Q: How does a binder grip a surface where greasy strand side chains and exposed backbone lie among charged residues and acidic loops? That is the problem at this site on a bacterial 1,4-alpha-glucan branching enzyme.

The target sequence is: MSDSKKTTDHKEIKKWAEEHGGVPSVIKGTEDDGGGEGVLRIHFPKKSDDNSSFEEISWDEFFKEFENSKLALLHDPDGVFNKLVSRD

The starting design, a 93-residue minibinder, is: ETLMEKIKRLLREARGSAAEFVRRFRNTILSYIEREYGRPSPNVVYYVYTITTQLLIKLERAEKGLGPEKFREERAKEALILAEEALKEHLSQ

Computed backbone of the complex, before any changes:
């Protein structure tokens, strides 16, 4: 059994993030004029010394860009390890 | 050569290949971190991979209405922001 799970299920992603204190965010200054939201990150405010680089967005906005970019979340079921990867 | 100047050169040298640019940019960030601050952890390598994968997608989506120099300048600014974020992630380890 793999220790990491890859998922595109929005409900699963939101549940995992909220259980670990993660909020949907973009990196400031990466919003573009092509209609995209910017570079996504699930940000953990309690674990970061510098929150000023991130703009919190709604899960709706996060998942809109997540789908536009055809991303998936690879995460550990019992930890905070995660990465946003291409679906293929 | 400043990091911004290097990024602009990489964009020019990739000759419109987003994949080639991202591959070289990714290597450039990781080499810079290792040279200046020490070997990046797996988490930092992952972070660089994640943000540069999204950059690749944005480059492939990019609106073609801008002139070549302005297009490169805007993309270089985004790439620099991402390089700085990778450095911040490394320094927070």
């Amino acid at each position: 059994m793999s220790d990491s799970k890859k998922t595109t299920d929005h409900k699963e992603i939101k549940k995992w993030a909220e259980e670990h204190g993660g909020v949907p965010s973009v990196i400031k200054g990466t919003e573009d004029d092509g209609g995209g939201e910017g570079v996504l990150r699930i940000h953990f405010p309690k674990k970061s010394d510098d929150n000023s680089s991130f703009e919190e967005i709604s899960w709706d906005e996060f998942f809109k860009e997540f789908e536009n970019s055809k991303l998936a979340l690879l995460h550990d079921p019992d930890g905070v390890f995660n990465k946003l990867v291409s679906r293929d | 050569e400043t990091l911004m100047e290097k990024i602009k050169r990489l964009l020019r040298e990739a000759r419109g290949s987003a994949a080639e640019f991202v591959r070289r940019f990714r290597n450039t960030i990781l080499s810079y971190i290792e040279r200046e601050y020490g070997r990046p952890s797996p988490n930092v390598v992952y972070y660089v991979y994640t943000i540069t994968t999204q950059l690749l997608i944005k480059l492939e989506r990019a609106e073609k209405g801008l002139g070549p120099e302005k297009f490169r300048e805007e993309r270089a600014k985004e790439a620099l922001i991402l390089a700085e974020e990778a450095l911040k992630e490394h320094l927070s380890q």

A: It lays its third and fourth helices across the site. The structures and binding effects here are all computed, not measured, and may be mistaken. Each mutant is made from, and compared with, the best design so far, called the reference.

Q: How does Y47→P in the binder affect the thermodynamic favourability of binding?

A: It is predicted to go down. Y47, on helix 3, rests against target R41 and hydrogen-bonds to it, whereas the mutant has no reliable docked position. Proline removes the ring and hydroxyl, and probably disturbs the helix too.

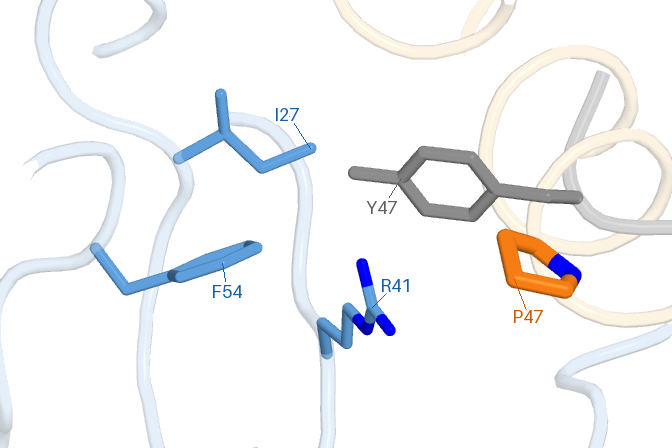
Y47→P, with the old side chain gray, the new one orange, and target I27, R41 and F54 blue. The close-ups each come from a single predicted structure, whose polar contacts are dashed; some don't hold up in repeat predictions, and the text doesn't count them.

Q: How does the L82→P mutant stack up against the reference?

A: Far behind it in predicted binding. L82, on helix 4, touches target T30 and V39, and with proline the complex is uncertain. Lacking a backbone NH, proline may break the helix as well as giving up that packing.

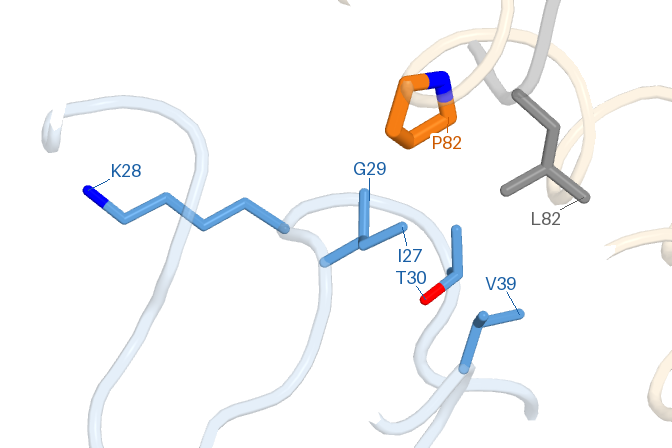
L82→P overlaid on the reference pose, near target I27, T30 and V39.

Q: Does E85→V outperform the reference?

A: No, they are predicted to perform alike. E85, on helix 4, leans on target I27 and hydrogen-bonds to target S53. Valine keeps only the I27 contact, suggesting that the hydrogen bond adds little. The reference stays unchanged.

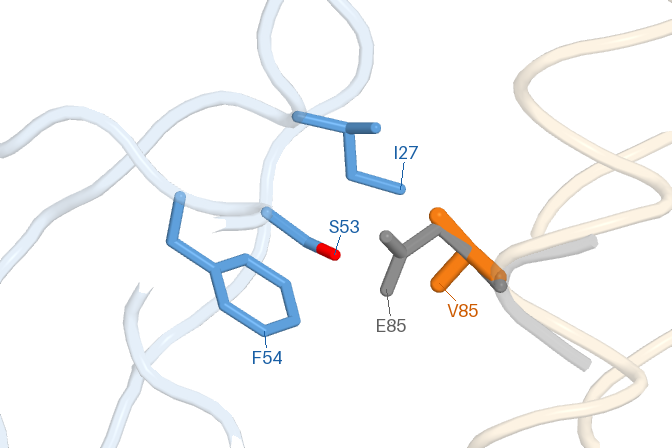
E85→V beside target I27, S53 and F54.

Q: Does I57→Q undermine what the reference does well?

A: Yes, modelled binding weakens. I57, on helix 3, sits against target S69, and the mutant cannot be placed with confidence. A flexible polar amide may cover that spot less well than a compact hydrocarbon.

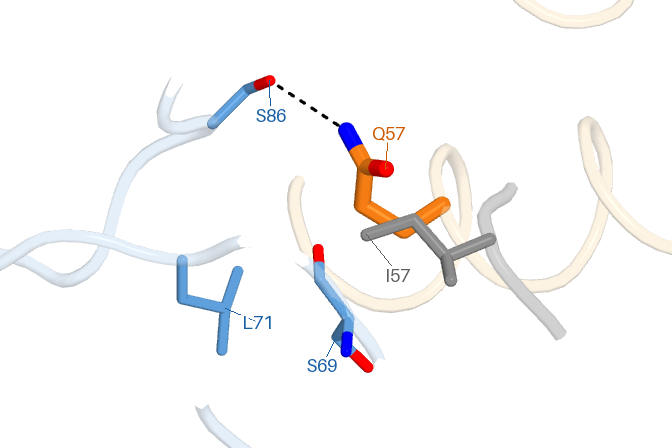
I57→Q beside target S69, L71 and S86.

Q: Is E85→R an improvement in binding?

A: No, a predicted regression. Glutamate meets target I27 and S53, but no dependable arrangement emerges with arginine. Since valine is tolerated, the added length or positive charge is a likelier cause than loss of the acid.

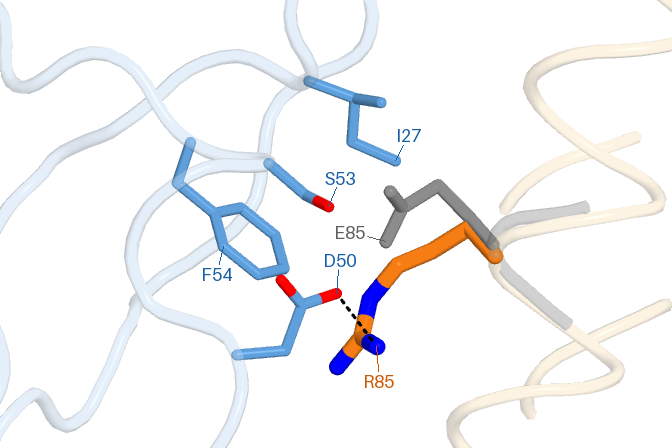
E85→R near target I27, D50, S53 and F54.

Q: How do Y46→D, Q54→Y and E74→Y together alter recognition of the target?

A: Predicted recognition worsens greatly. On helix 3, Y46 hydrogen-bonds to the backbone of target N82, K83 and L84, while Q54 nestles among target V39, L40 and L71 and bonds to the L40 backbone. On helix 4, E74 lies near the like-charged target D33. The mutant's contacts are uncertain, and no single substitution can be blamed.

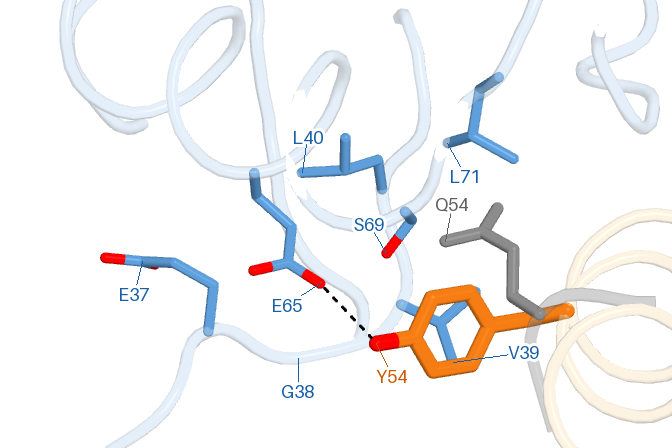
Q54→Y among target V39, L40 and L71.

Q: What happens to the favourability of binding with Y46→I, Q54→L and L82→N?

A: It is computed to fall sharply, leaving no trustworthy pose. Isoleucine and leucine cannot make the side-chain hydrogen bonds of binder Y46 and Q54, and asparagine puts a polar group where leucine meets target T30 and V39. Any of these could contribute.

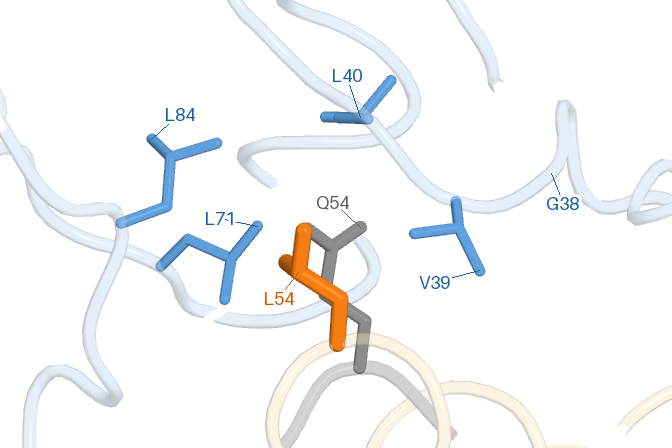
Q54→L overlaid on the reference pose, near target V39, L40 and L71.

Q: How does T50→W compare with the reference?

A: It falls behind in predicted binding. T50, on helix 3, fits against target L84, and the mutant finds no clear docking. Tryptophan is probably too bulky to sit so near the strand.

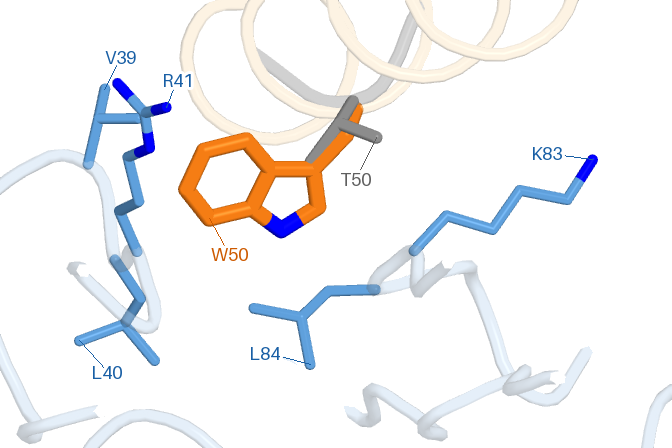
T50→W near target R41, K83 and L84.

Q: Does Q54→N outperform the reference?

A: No, it is expected to underperform by a wide margin. Asparagine keeps the amide but is one carbon shorter, and the mutant's placement is unresolved. The likely lesson is reach: glutamine spans the gap to the target L40 backbone while touching target V39 and L71.

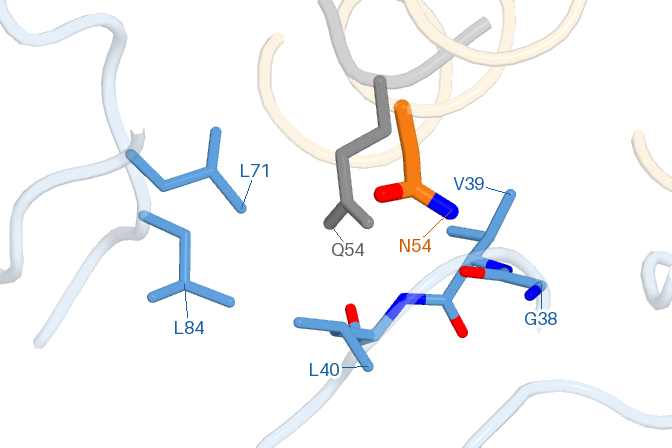
Q54→N overlaid on the reference pose, near target V39, L40 and L71.

Q: Do Y46→F, R61→P and E89→D undermine the reference's hold?

A: Yes, severely, in the prediction. Binder Y46 loses its hydrogen-bonding hydroxyl, proline enters helix 3 where R61 engages target E65 and S69, and the helix 4 acid that pairs with target R41 is shortened. No convincing complex results, and the effects cannot be separated.

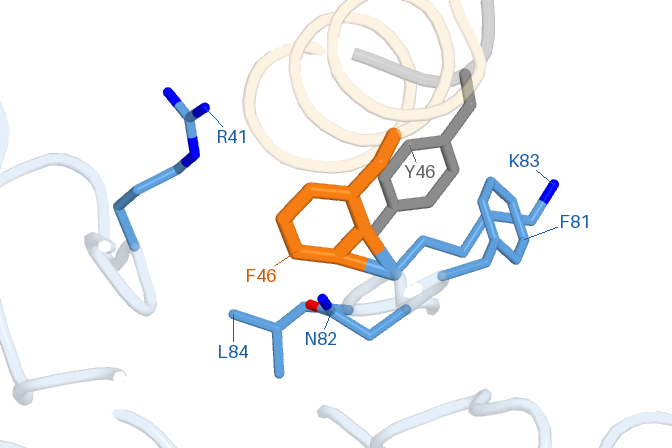
Y46→F beside target F81, N82, K83 and L84.

Q: Does R61→A alone represent an improvement?

A: No, a large predicted regression. Alanine can supply neither the salt bridge to target E65 nor the hydrogen bond to target S69, and the docking becomes doubtful. Arginine's long, polar reach to this target helix seems valuable.

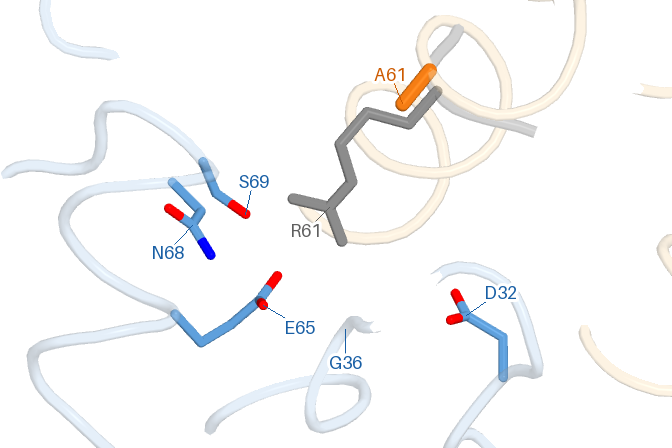
R61→A overlaid on the reference pose, near target E65, N68 and S69.

Q: How do Y47→F, E74→K and E78→L change recognition?

A: Predicted recognition improves greatly, and this mutant becomes the reference. F47 gives up the hydrogen bond to target R41 but nestles against target I27, R41 and F54. On helix 4, E74 and E78 sit near target D33 and D32 respectively; in their place, K74 forms a salt bridge with D32 and L78 touches target T30. Less repulsion and better packing plausibly both help, though no substitution is tested alone.

Elsewhere, binder T50 gains a hydrogen bond to the target L84 backbone, and binder T53 meets target V85. Binder K58 trades its bonds to target T30 and D32 for contact with V39, and binder R61 loses its salt bridge.

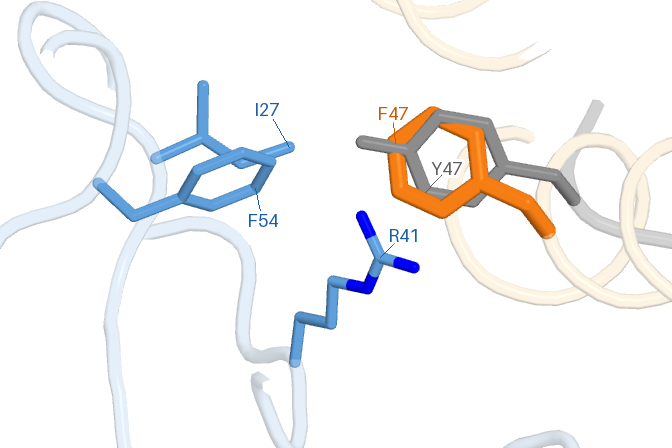
Y47→F among target I27, R41 and F54.

Q: How does Y46→A affect the favourability of binding?

A: It is predicted to go up, and the substitution is carried forward. In the current reference, Y46 touches target F81, N82 and K83 without its earlier hydrogen bonds. Alanine still meets F81 and K83, and binder Y49 now reaches K83 too. The smaller residue may let the helix settle more comfortably.

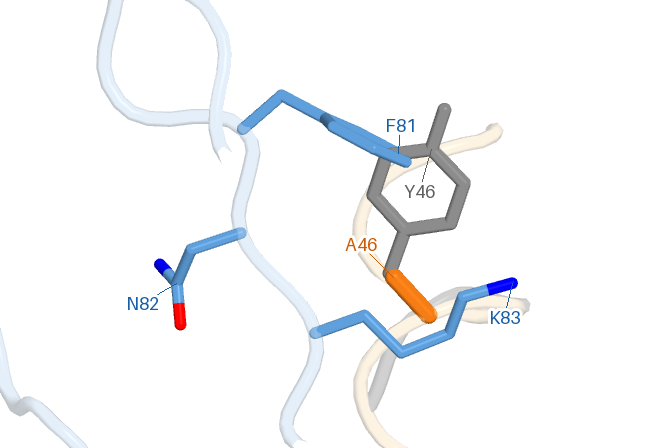
Y46→A beside target F81, N82 and K83.

Q: Where does T50→S stand against the reference?

A: Roughly level in modelled binding, so it is not kept. Both residues touch target L84 and hydrogen-bond to its backbone, so threonine's methyl appears dispensable.

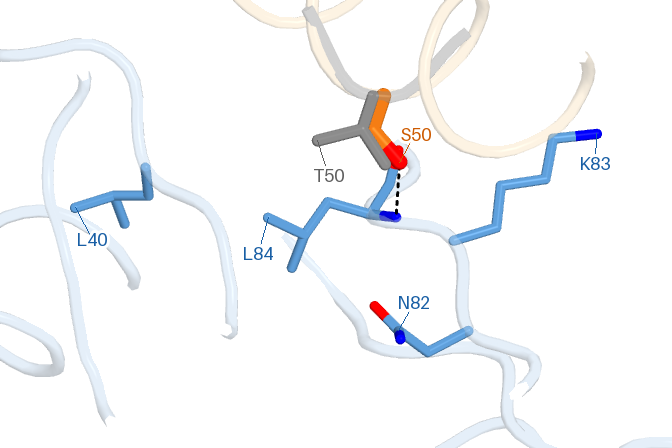
T50→S near target L40, K83 and L84.

Q: Does the mutant with Q54→F, R61→F and E89→Y outperform the reference?

A: No, it is predicted to underperform badly. Binder F54 keeps glutamine's nonpolar neighbours but cannot bond to the target L40 backbone. R61, which now hydrogen-bonds to the target N68 backbone, gives way to a ring with no lasting contact. Y89 reduces the salt bridge with target R41 to a hydrogen bond. Binder I51 and K58 also leave target V39, with K58 touching D32 instead. The cost may be shared among these changes.

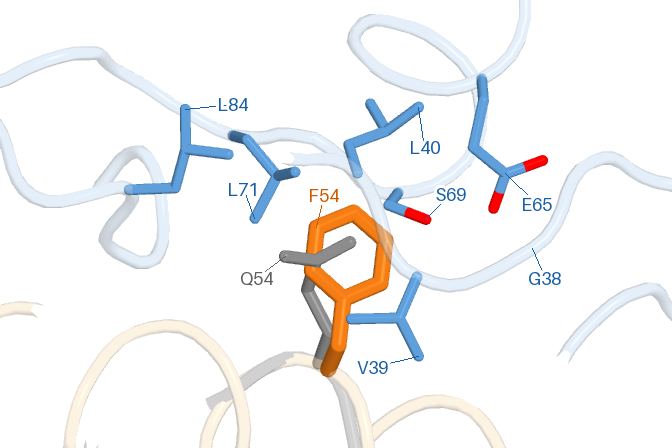
Q54→F among target V39, L40 and L71.

Q: Do N43→I, Q54→E and R61→N undermine the reference?

A: Yes, computed binding is far weaker. Position 43, on helix 3, only grazes the target either way, and E54 keeps glutamine's contacts. N61 loses hold of target N68, and binder K88 loses its hydrogen bond to target S53. Removing arginine fits the alanine result, though a charge among nonpolar residues at 54 could also hurt.

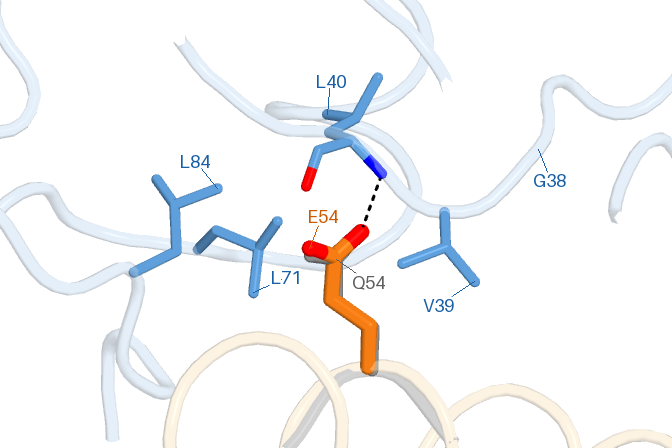
Q54→E among target V39, L40 and L71.

Q: Is T50→D an improvement?

A: No, predicted binding is neither better nor worse, and threonine stays. Aspartate keeps the target L84 contacts, touches K83 and pairs with R41, while binder E89 loses its own bridge to R41. Binder R61 and K77 gain polar contacts, but binder P42 and Y49 lose packing. The gains and losses apparently cancel.

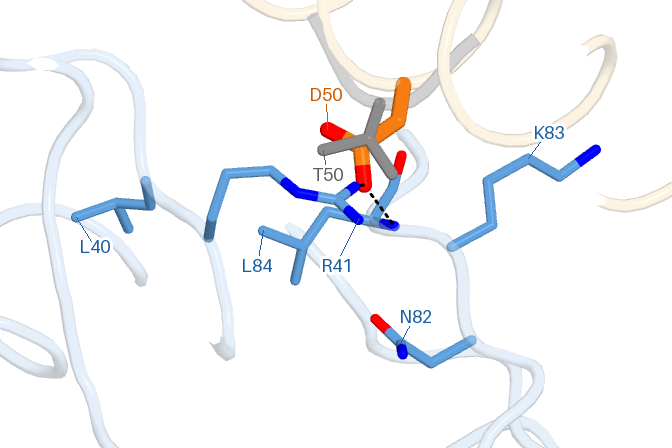
T50→D near target R41, K83 and L84.

Q: How does E85→V alter recognition in the current reference?

A: Recognition is predicted to improve, and valine is kept. The hydrogen bond to target S53 goes, but valine now touches target I27, S53 and F54. Binder K88 and S92 also come against target D50 and D49 respectively. The same substitution is neutral in the starting design; perhaps binder F47, which also meets I27 and F54, now completes a shared nonpolar patch.

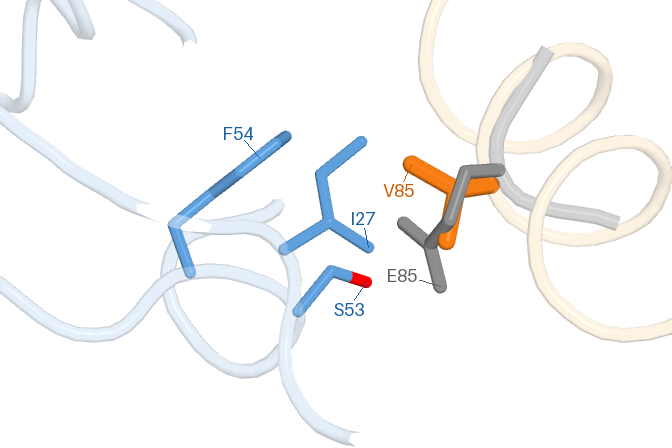
E85→V beside target I27, S53 and F54.

Q: Which design comes out best overall?

A: The one carrying Y46→A, Y47→F, E74→K, E78→L and E85→V. It has a confidently modelled interface and is predicted to bind far better than the start.

Its sequence is: ETLMEKIKRLLREARGSAAEFVRRFRNTILSYIEREYGRPSPNVVAFVYTITTQLLIKLERAEKGLGPEKFREKRAKLALILAEVALKEHLSQ

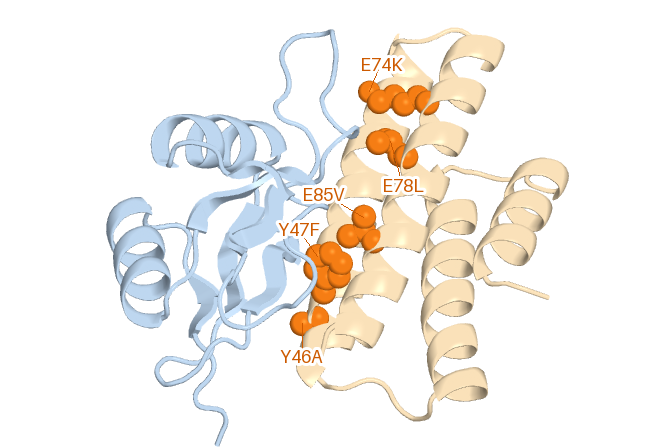
The final complex, with the target pale blue, the binder pale orange, and side chains that differ from the start as orange spheres.

Q: So what does this target want from a binder?

A: On binder helix 3, the predictions favour glutamine at 54 to reach the target L40 backbone, with isoleucine at 57 and arginine at 61 against the target helix around N68 and S69. They favour modest size near the target's K83 and L84: alanine at 46, and threonine, serine or aspartate at 50.

They also favour nonpolar residues at binder 47 and 85 over target I27 and F54, and lysine at 74 with leucine at 78 beside the acidic loop, although 47, 74 and 78 are supported only as a group. They disfavour proline in these helices, great bulk at 50, a shorter amide at 54, glutamine at 57, loss of the arginine at 61, and arginine at 85.